Engineer: The target is a DUF4158 domain-containing protein from Streptomyces, possibly just one domain of it: MARTPLDLDELVEHWTLLKDEQALVSGKRGATRLGLAVLLKFYTQYGRFPRNRAELPGEAVEFVARSVQVPASELWVRWSAGRRRCTGRGR

The starting nanobody, numbered sequentially along its chain, is: EVQLQASGGGLVQAGGSLRLSCAASGRTDSIFLVAWFRQAPGKEREFVTAIDWFLGKTSYTDSVKGRFTISRDNAKNTVYLEMNSLKPEDTAVYYCATSLEVGAIGRRFKPSNTYWGQGTQVTVSS

Predicted structure:
Amino acid sequence: MARTPLDLDELVEHWTLLKDEQALVSGKRGATRLGLAVLLKFYTQYGRFPRNRAELPGEAVEFVARSVQVPASELWVRWSAGRRRCTGRGR
Amino acid sequence: EVQLQASGGGLVQAGGSLRLSCAASGRTDSIFLVAWFRQAPGKEREFVTAIDWFLGKTSYTDSVKGRFTISRDNAKNTVYLEMNSLKPEDTAVYYCATSLEVGAIGRRFKPSNTYWGQGTQVTVSS
């Protein structure tokens, strides 16, 4: 888990979807939309995808979750099932 | 759409205090960030402070740090700006704004596609 809290300046600068980024995620729903948004913002900062859940700051995930109106808990369920599609929700 | 109304301005002496309110109405379920901006005579509108509606994280421009405090009351859909140790250079029309699109361009805290209500005048006499 992250040891350093993010301030609002960092959240706004690095974890806010731009108009073209919003367009990229707009065709997705639920956990897929949130997951795409989080991975997109991580990639724009670090030039790679996160290796594990610990690299995703919880406050950043909550911030992005609010902006796409998907509960952050849905990302963690999806991440836990990462090598497979989301179990039990199949449709 | 969201409608924002800033209020609480007035005339105060330097060193004084004032509290501004920003009341939100309409589609308040879309409130993400609320920011205060100000525009002094002959100057461009500038960012003052912002608060994240969900996490409560705040940001302040350097010139107001330690003197101004932003807070929120989600039950009333209202954001407050408590201004202390006021200086004549704080004289301006104060605006509140909200936007869902605060990206890299919004690093200067000038949200695009936001609704700007009428401002409230703050005048600080020396």
């Amino acid at each position: 888990m992250a040891r350093t809290p993010l301030d609002l300046d960092e959240l706004v600068e690095h974890w806010t979807l731009l108009k073209d980024e919003q367009a990229l995620v707009s065709g997705k729903r639920g956990a897929t939309r949130l997951g795409l948004a989080v991975l997109l913002k991580f990639y724009t900062q670090y030039g790679r995808f996160p290796r594990n859940r610990a690299e995703l700051p919880g406050e950043a995930v909550e911030f992005v979750a609010r902006s796409v109106q998907v509960p952050a808990s849905e990302l963690w369920v999806r991440w836990s099932a990462g090598r497979r599609r989301c179990t039990g929700r199949g449709r | 759409e969201v409608q924002l109304q800033a209020s609480g301005g007035g005339l105060v002496q330097a060193g004084g205090s004032l509290r501004l309110s920003c009341a939100a109405s309409g589609r308040t379920d879309s409130i993400f960030l609320v920011a205060w901006f100000r525009q002094a005579p002959g100057k461009e509108r500038e960012f003052v402070t912002a608060i994240d509606w969900f996490l409560g994280k705040t940001s302040y421009t350097d010139s107001v740090k330690g003197r101004f405090t932003i807070s929120r009351d989600n039950a009333k859909n209202t954001v407050y700006l408590e201004m202390n140790s006021l200086k004549p250079e704080d004289t301006a029309v104060y605006y509140c704004a909200t936007s869902l699109e605060v990206g890299a361009i919004g690093r200067r805290f000038k949200p695009s596609n936001t609704y700007w209500g009428q401002g409230t005048q703050v005048t600080v006499s020396s």

Analyst: Every structure and outcome here is a computed prediction, not a laboratory measurement.

Engineer: Suppose F54T were present. Would predicted binding be poorer?

Analyst: No, better. The starting nanobody has no reliable placement, but with smaller, polar threonine in CDR2 it settles, resting Thr54 against the target's Arg66. Phenylalanine may be too bulky there. This candidate becomes the parent sequence.

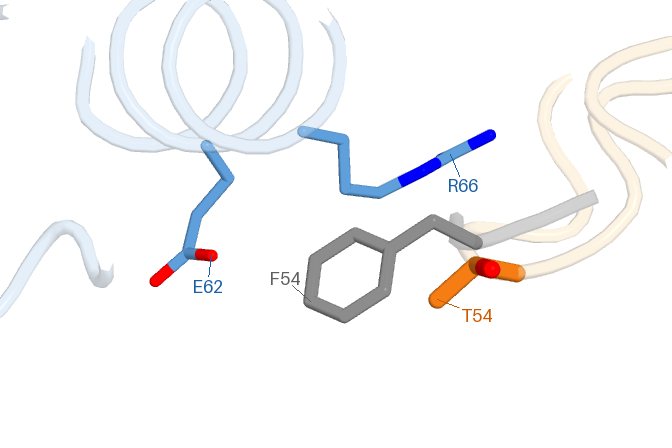
F54T near target Glu62 and Arg66, with the old side chain gray, the new one orange and target residues blue. In every panel, a dashed line is a polar contact in that particular model; a bond that most other predictions lack is treated as absent in the text.

Engineer: Up, down or flat: how does F32E+K57V affect predicted binding?

Analyst: Flat, so neither is kept. In CDR1, Phe32 touches target Phe63, Arg66 and Ser67, while glutamate retains only Arg66. In CDR2, valine gives up Lys57's salt bridge to target Glu59 and lies against Asp7 and Leu8. Binder Leu55 gains contact with target Glu62, perhaps offsetting some losses.

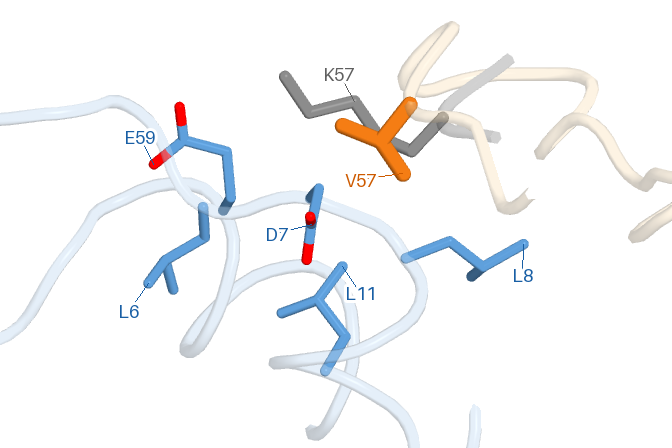
K57V with target Leu6, Asp7, Leu8, Leu11 and Glu59.

Engineer: Would ordering A50V give me a better predicted binder?

Analyst: No, a worse one, so alanine stays. Ala50 in CDR2 only grazes target Leu8, and with valine the placement becomes uncertain. There may be no room for a branched side chain.

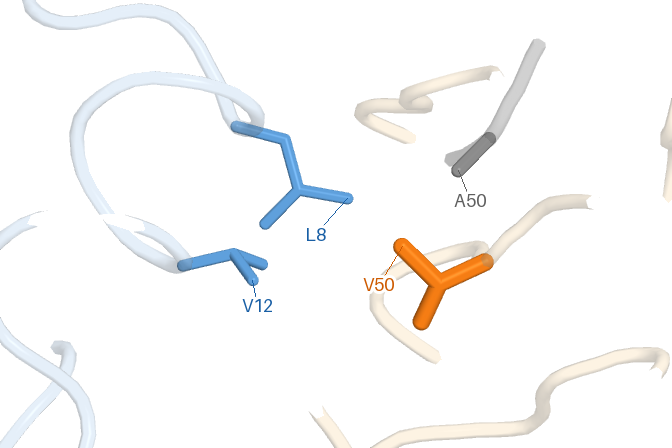
A50V with target Leu8 and Val12.

Engineer: I'm tempted to drop D52Q+R107T. Would I miss a better binder?

Analyst: No, drop it; predicted binding declines sharply. Asp52 in CDR2 forms a salt bridge with target Arg66, and Arg107 in CDR3 with target Asp9. Neutral replacements can make neither, and no dependable pose remains. Either loss could be responsible.

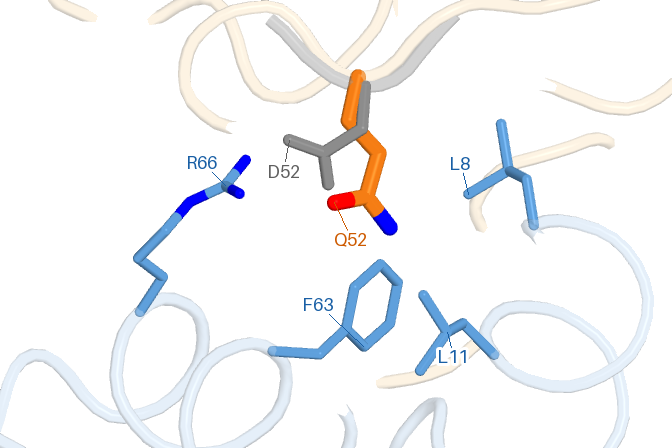
D52Q, laid onto the parent's pose, with target Leu8, Leu11, Phe63 and Arg66.

Engineer: Tell me what L55V does to predicted affinity.

Analyst: It lowers it, so leucine stays. Leu55 in CDR2 lightly brushes target Leu11, Glu59, Glu62, Phe63 and Arg66. Shorter valine leaves the pose unresolved, suggesting that leucine's reach matters.

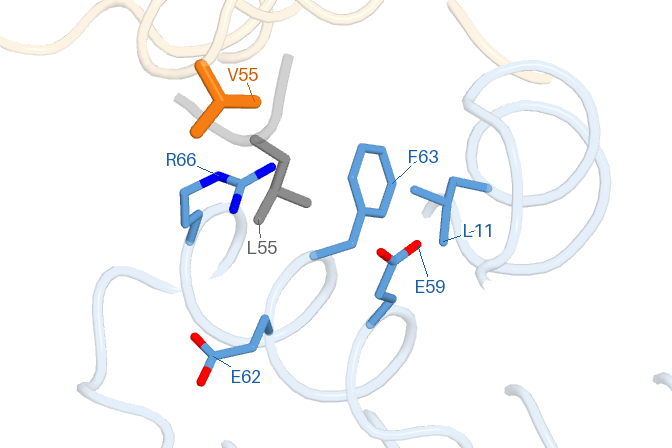
L55V with target Leu11, Glu59, Glu62, Phe63 and Arg66.

Engineer: Suppose S59G were present. Would the prediction be for poorer binding?

Analyst: Yes, poorer, so serine stays. Ser59 in CDR2 touches target Leu8 and hydrogen-bonds to Asp9. Glycine removes the hydroxyl and loosens the backbone, either of which might explain why this candidate finds no clear placement.

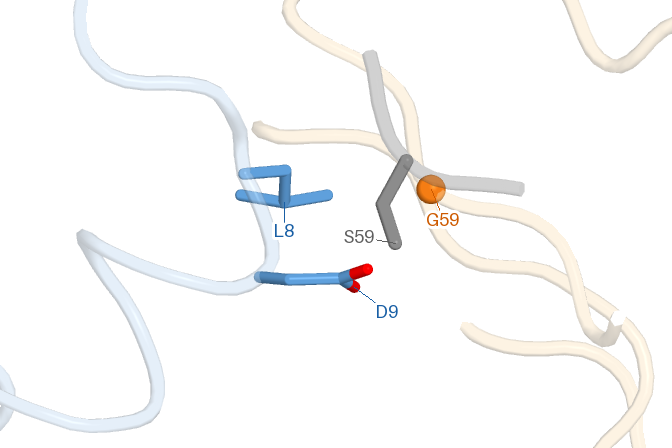
S59G with target Leu8 and Asp9.

Engineer: Is predicted binding up, down or flat with K57F+A104R?

Analyst: Up, and both mutations join the parent sequence. Phe57 loses lysine's salt bridge and its hydrogen bond to the target's Leu6 backbone, but still covers Leu8, Leu11 and Glu59, a partly hydrophobic patch suited to a ring. In CDR3, Arg104 forms a salt bridge with target Glu13, where alanine had no steady contact. The pose also shifts, so neither mutation gets sole credit.

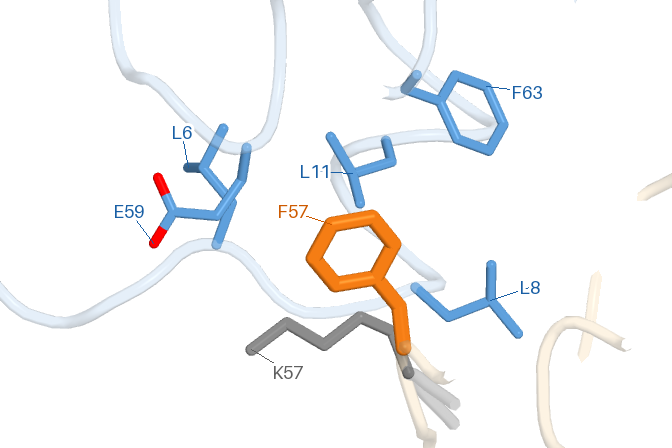
K57F with target Leu6, Leu8, Leu11, Glu59 and Phe63.

Engineer: If I order A50F+L55N, can I expect a better binder?

Analyst: No, a much worse one is predicted, so both are rejected. Phenylalanine may crowd the spot where Ala50 skims target Leu8. Polar asparagine replaces Leu55, which now lies against target Glu62, Phe63 and Arg66. Together they leave no trustworthy pose.

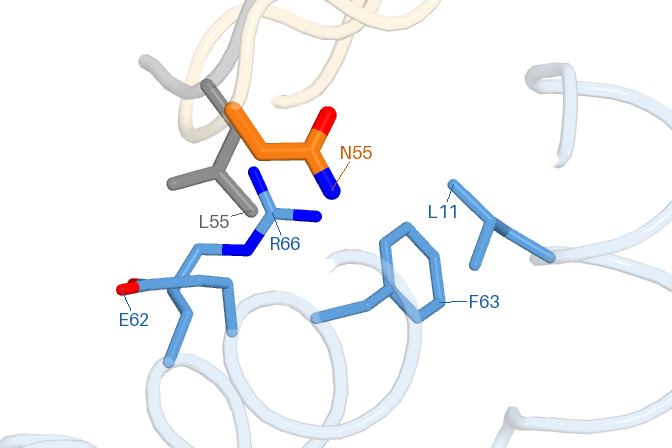
L55N, laid onto the parent's pose, with target Leu11, Glu62, Phe63 and Arg66.

Engineer: Would dropping S99R from the panel mean missing a better binder?

Analyst: No, drop it; predicted binding falls steeply. Ser99 in CDR3 has no steady target contact, yet with long, charged arginine the placement becomes unreliable. The contacts don't explain this.

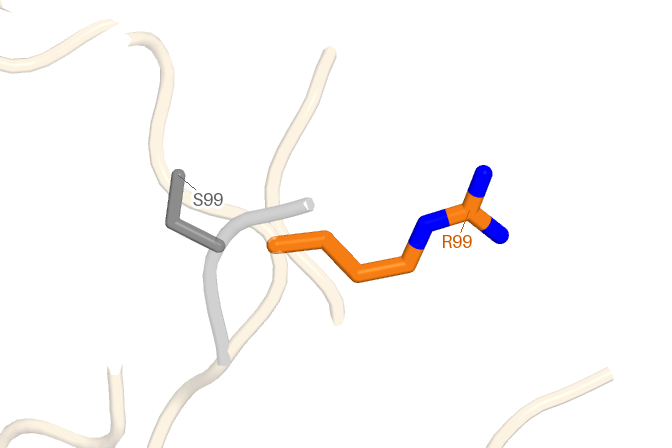
S99R, laid onto the parent's pose, with no target residue close enough to draw.

Engineer: What does R107V do to predicted affinity?

Analyst: It lowers it, so arginine stays. In the current pose, Arg107 has no steady target contact, and neither does valine. Binder Leu55 loses target Arg66 while binder Phe32, Leu33 and Thr54 gain contacts, which offers no clear explanation.

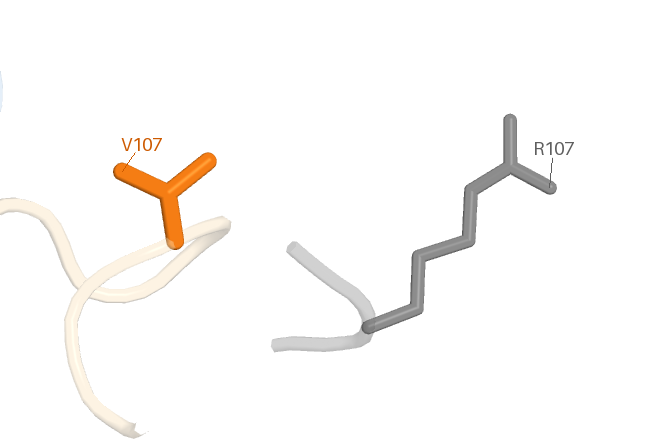
R107V, with the parent laid onto the new pose and no target residue close enough to draw.

Engineer: Suppose F32V+F57Q were present. Would modelled binding be poorer?

Analyst: Yes, far poorer, so both rings stay. Phe32 lies against target Val12, Phe63 and Arg66, and Phe57 against Leu8, Leu11 and Glu59. With small valine and polar glutamine the pose is undetermined, plausibly because so much hydrophobic surface disappears at once.

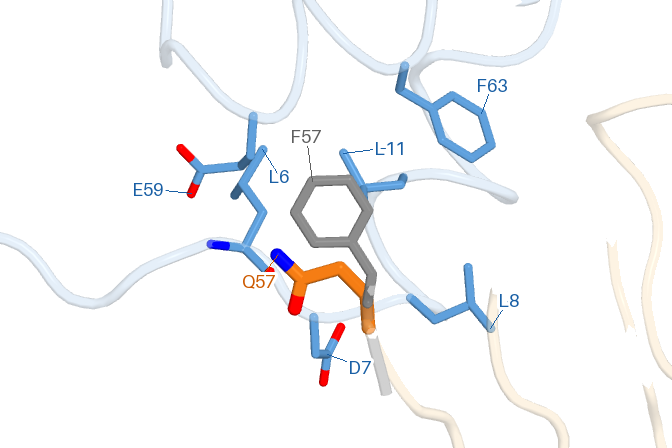
F57Q with target Leu6, Asp7, Leu8, Leu11, Glu59 and Phe63.

Engineer: Up, down or flat for predicted binding with R107F+N113Y?

Analyst: Up, and both are carried forward. Unlike arginine, Phe107 settles against target Leu8, Asp9 and Val12, whose aliphatic side chains suit it. Binder Leu33 and Ser59 also gain Leu8, and Arg104 reaches target Leu18. Position 113 in CDR3 has no steady contact before or after, but an indirect contribution remains possible.

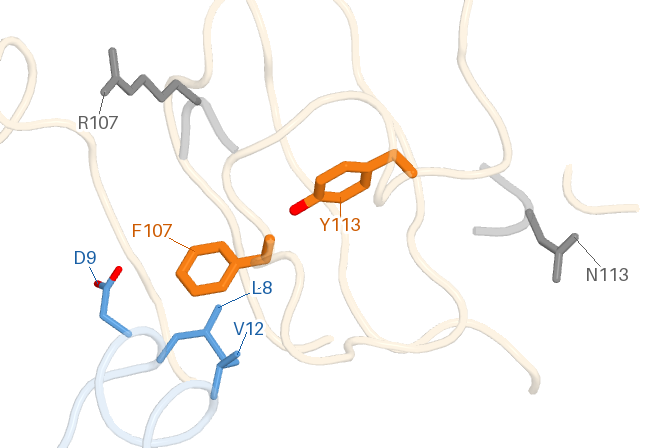
R107F+N113Y, with the parent laid onto the new pose, near target Leu8, Asp9 and Val12.

Engineer: Would ordering L55F get me a better predicted binder?

Analyst: No, a far worse one, so leucine stays. Leu55 sits against target Phe63 and Arg66, whereas phenylalanine meets Glu62 and Arg66, leaving Phe63. Since valine also fares worse, shape seems to matter beyond hydrophobicity.

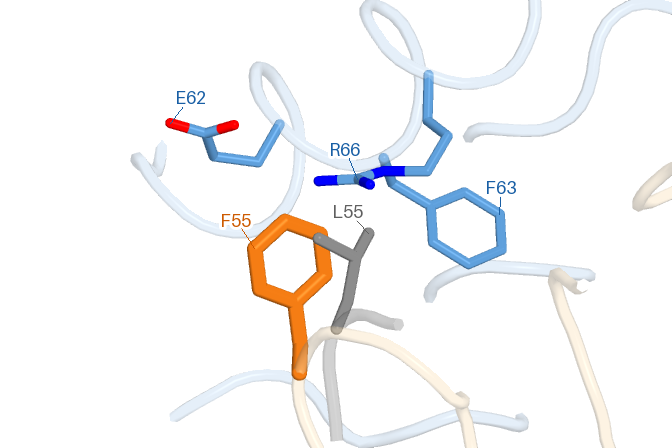
L55F with target Glu62, Phe63 and Arg66.

Engineer: I'm tempted to drop L33I. Would I miss a better binder?

Analyst: No, it is predicted to bind about the same, so the parent sequence stands. Either isomer at this CDR1 position gives target Leu8 a hydrophobic partner. Binder Ser59 loses its Leu8 contact at no evident cost.

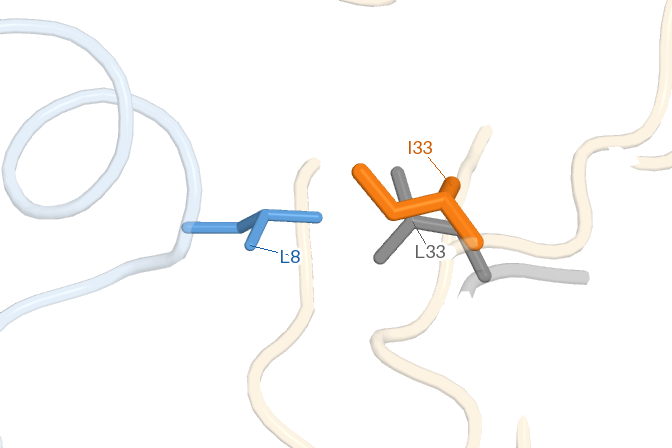
L33I with target Leu8.

Engineer: Tell me what D52F+F107V does to predicted affinity.

Analyst: It lowers it greatly, so the pair is discarded. Phe52 touches target Leu8, Phe63 and Arg66 but cannot make aspartate's salt bridge. Binder Thr54 loses a hydrogen bond to Arg66, and Leu55 loses Phe63 and Arg66. Val107 keeps target Leu8 and Val12 but not Asp9. The disruption around Arg66 is the likelier cause.

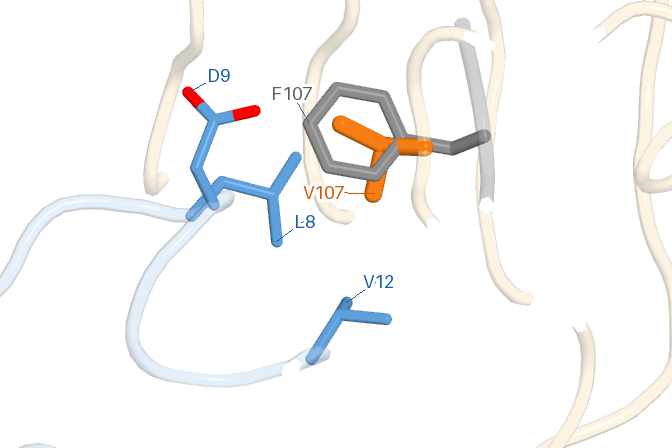
F107V with target Leu8, Asp9 and Val12.

Engineer: Suppose V102E+F107V were present. Would predicted binding be poorer?

Analyst: No, better, and both enter the parent sequence. In CDR3, position 102 trades valine's contact with target Val12 for a salt bridge to Arg66 and a hydrogen bond to Ser67. Val107 again keeps target Leu8 and Val12 while losing Asp9. Glutamate plausibly drives the gain, though it isn't tested alone.

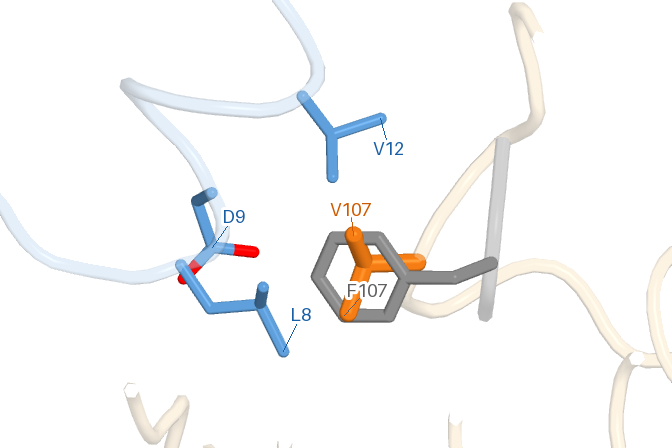
F107V beside target Leu8, Asp9 and Val12.

Engineer: Does I51F+D52S send predicted binding up, down or leave it flat?

Analyst: Far down, so neither is kept. Position 51 in CDR2 only grazes target Leu8 with either side chain. Ser52 merely brushes Leu8 and forfeits the salt bridge to target Arg66, which binder Glu102 also loses. That points to the missing aspartate, although Phe51 may contribute.

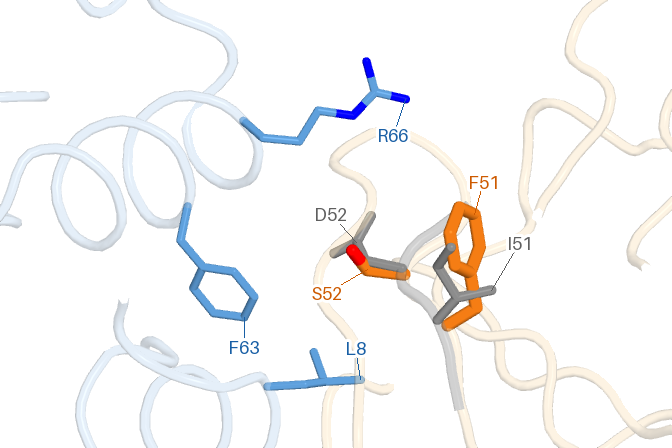
I51F+D52S with target Leu8, Phe63 and Arg66.

Engineer: Would ordering S99R on the current parent sequence give me a better predicted binder?

Analyst: Yes, a better one, and it is kept. Neither serine nor arginine steadily touches the target, but binder Arg104 gains contact with target Glu13 and Thr16, and Val107 with Asp9, while Ser59 slips off Leu8. Arg99 may reshape CDR3. Its opposite effect earlier suggests a dependence on the intervening mutations at 102, 107 and 113.

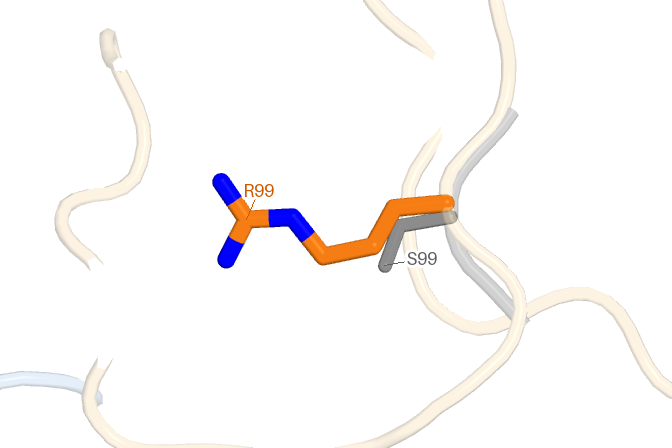
S99R, with no target residue close enough to draw.

Engineer: Which candidate is best overall?

Analyst: That last one, carrying F54T+K57F+S99R+V102E+A104R+R107V+N113Y. It has a confidently modelled interface and is predicted to bind far better than the start: EVQLQASGGGLVQAGGSLRLSCAASGRTDSIFLVAWFRQAPGKEREFVTAIDWTLGFTSYTDSVKGRFTISRDNAKNTVYLEMNSLKPEDTAVYYCATRLEEGRIGVRFKPSYTYWGQGTQVTVSS

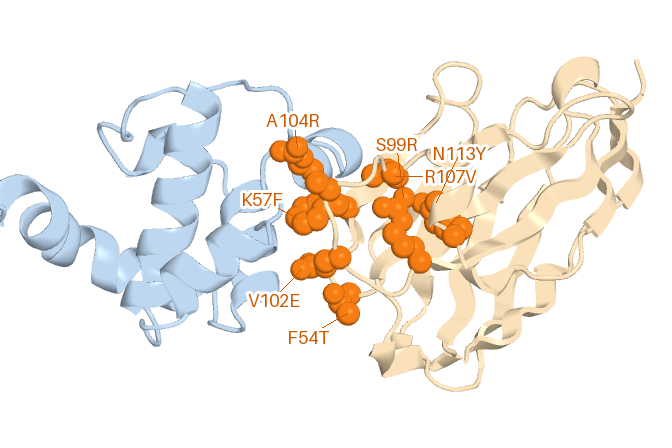
The final complex, with the target pale blue, the binder pale orange and side chains that differ from the start as orange spheres.

Engineer: What does this target want from a binder?

Analyst: The predictions favor surrounding target Arg66 with acidic and polar partners: salt bridges from binder Asp52 and Glu102, and a hydrogen bond from Thr54. They also favor hydrophobic cover, with binder Phe32 and Leu55 on target Phe63, Phe57 across Leu8, Leu11 and Phe63, leucine or isoleucine at 33 on Leu8, and Val107 on Leu8 and Val12.

Target Asp9 takes a hydrogen bond from binder Ser59 and a salt bridge from Arg108. Binder Thr58 bonds backbone to backbone with target Leu8, and long Arg104 reaches target Glu13, Thr16 and Leu18.

The predictions argue against enlarging binder Ala50, replacing Leu55, stripping Ser59's side chain or removing both rings at 32 and 57. Every candidate lacking Asp52 fares far worse, though each carries a second mutation. Arg99 and Val107 appear in improved candidates only once CDR3 has changed around them, so neither should be assumed to transfer alone.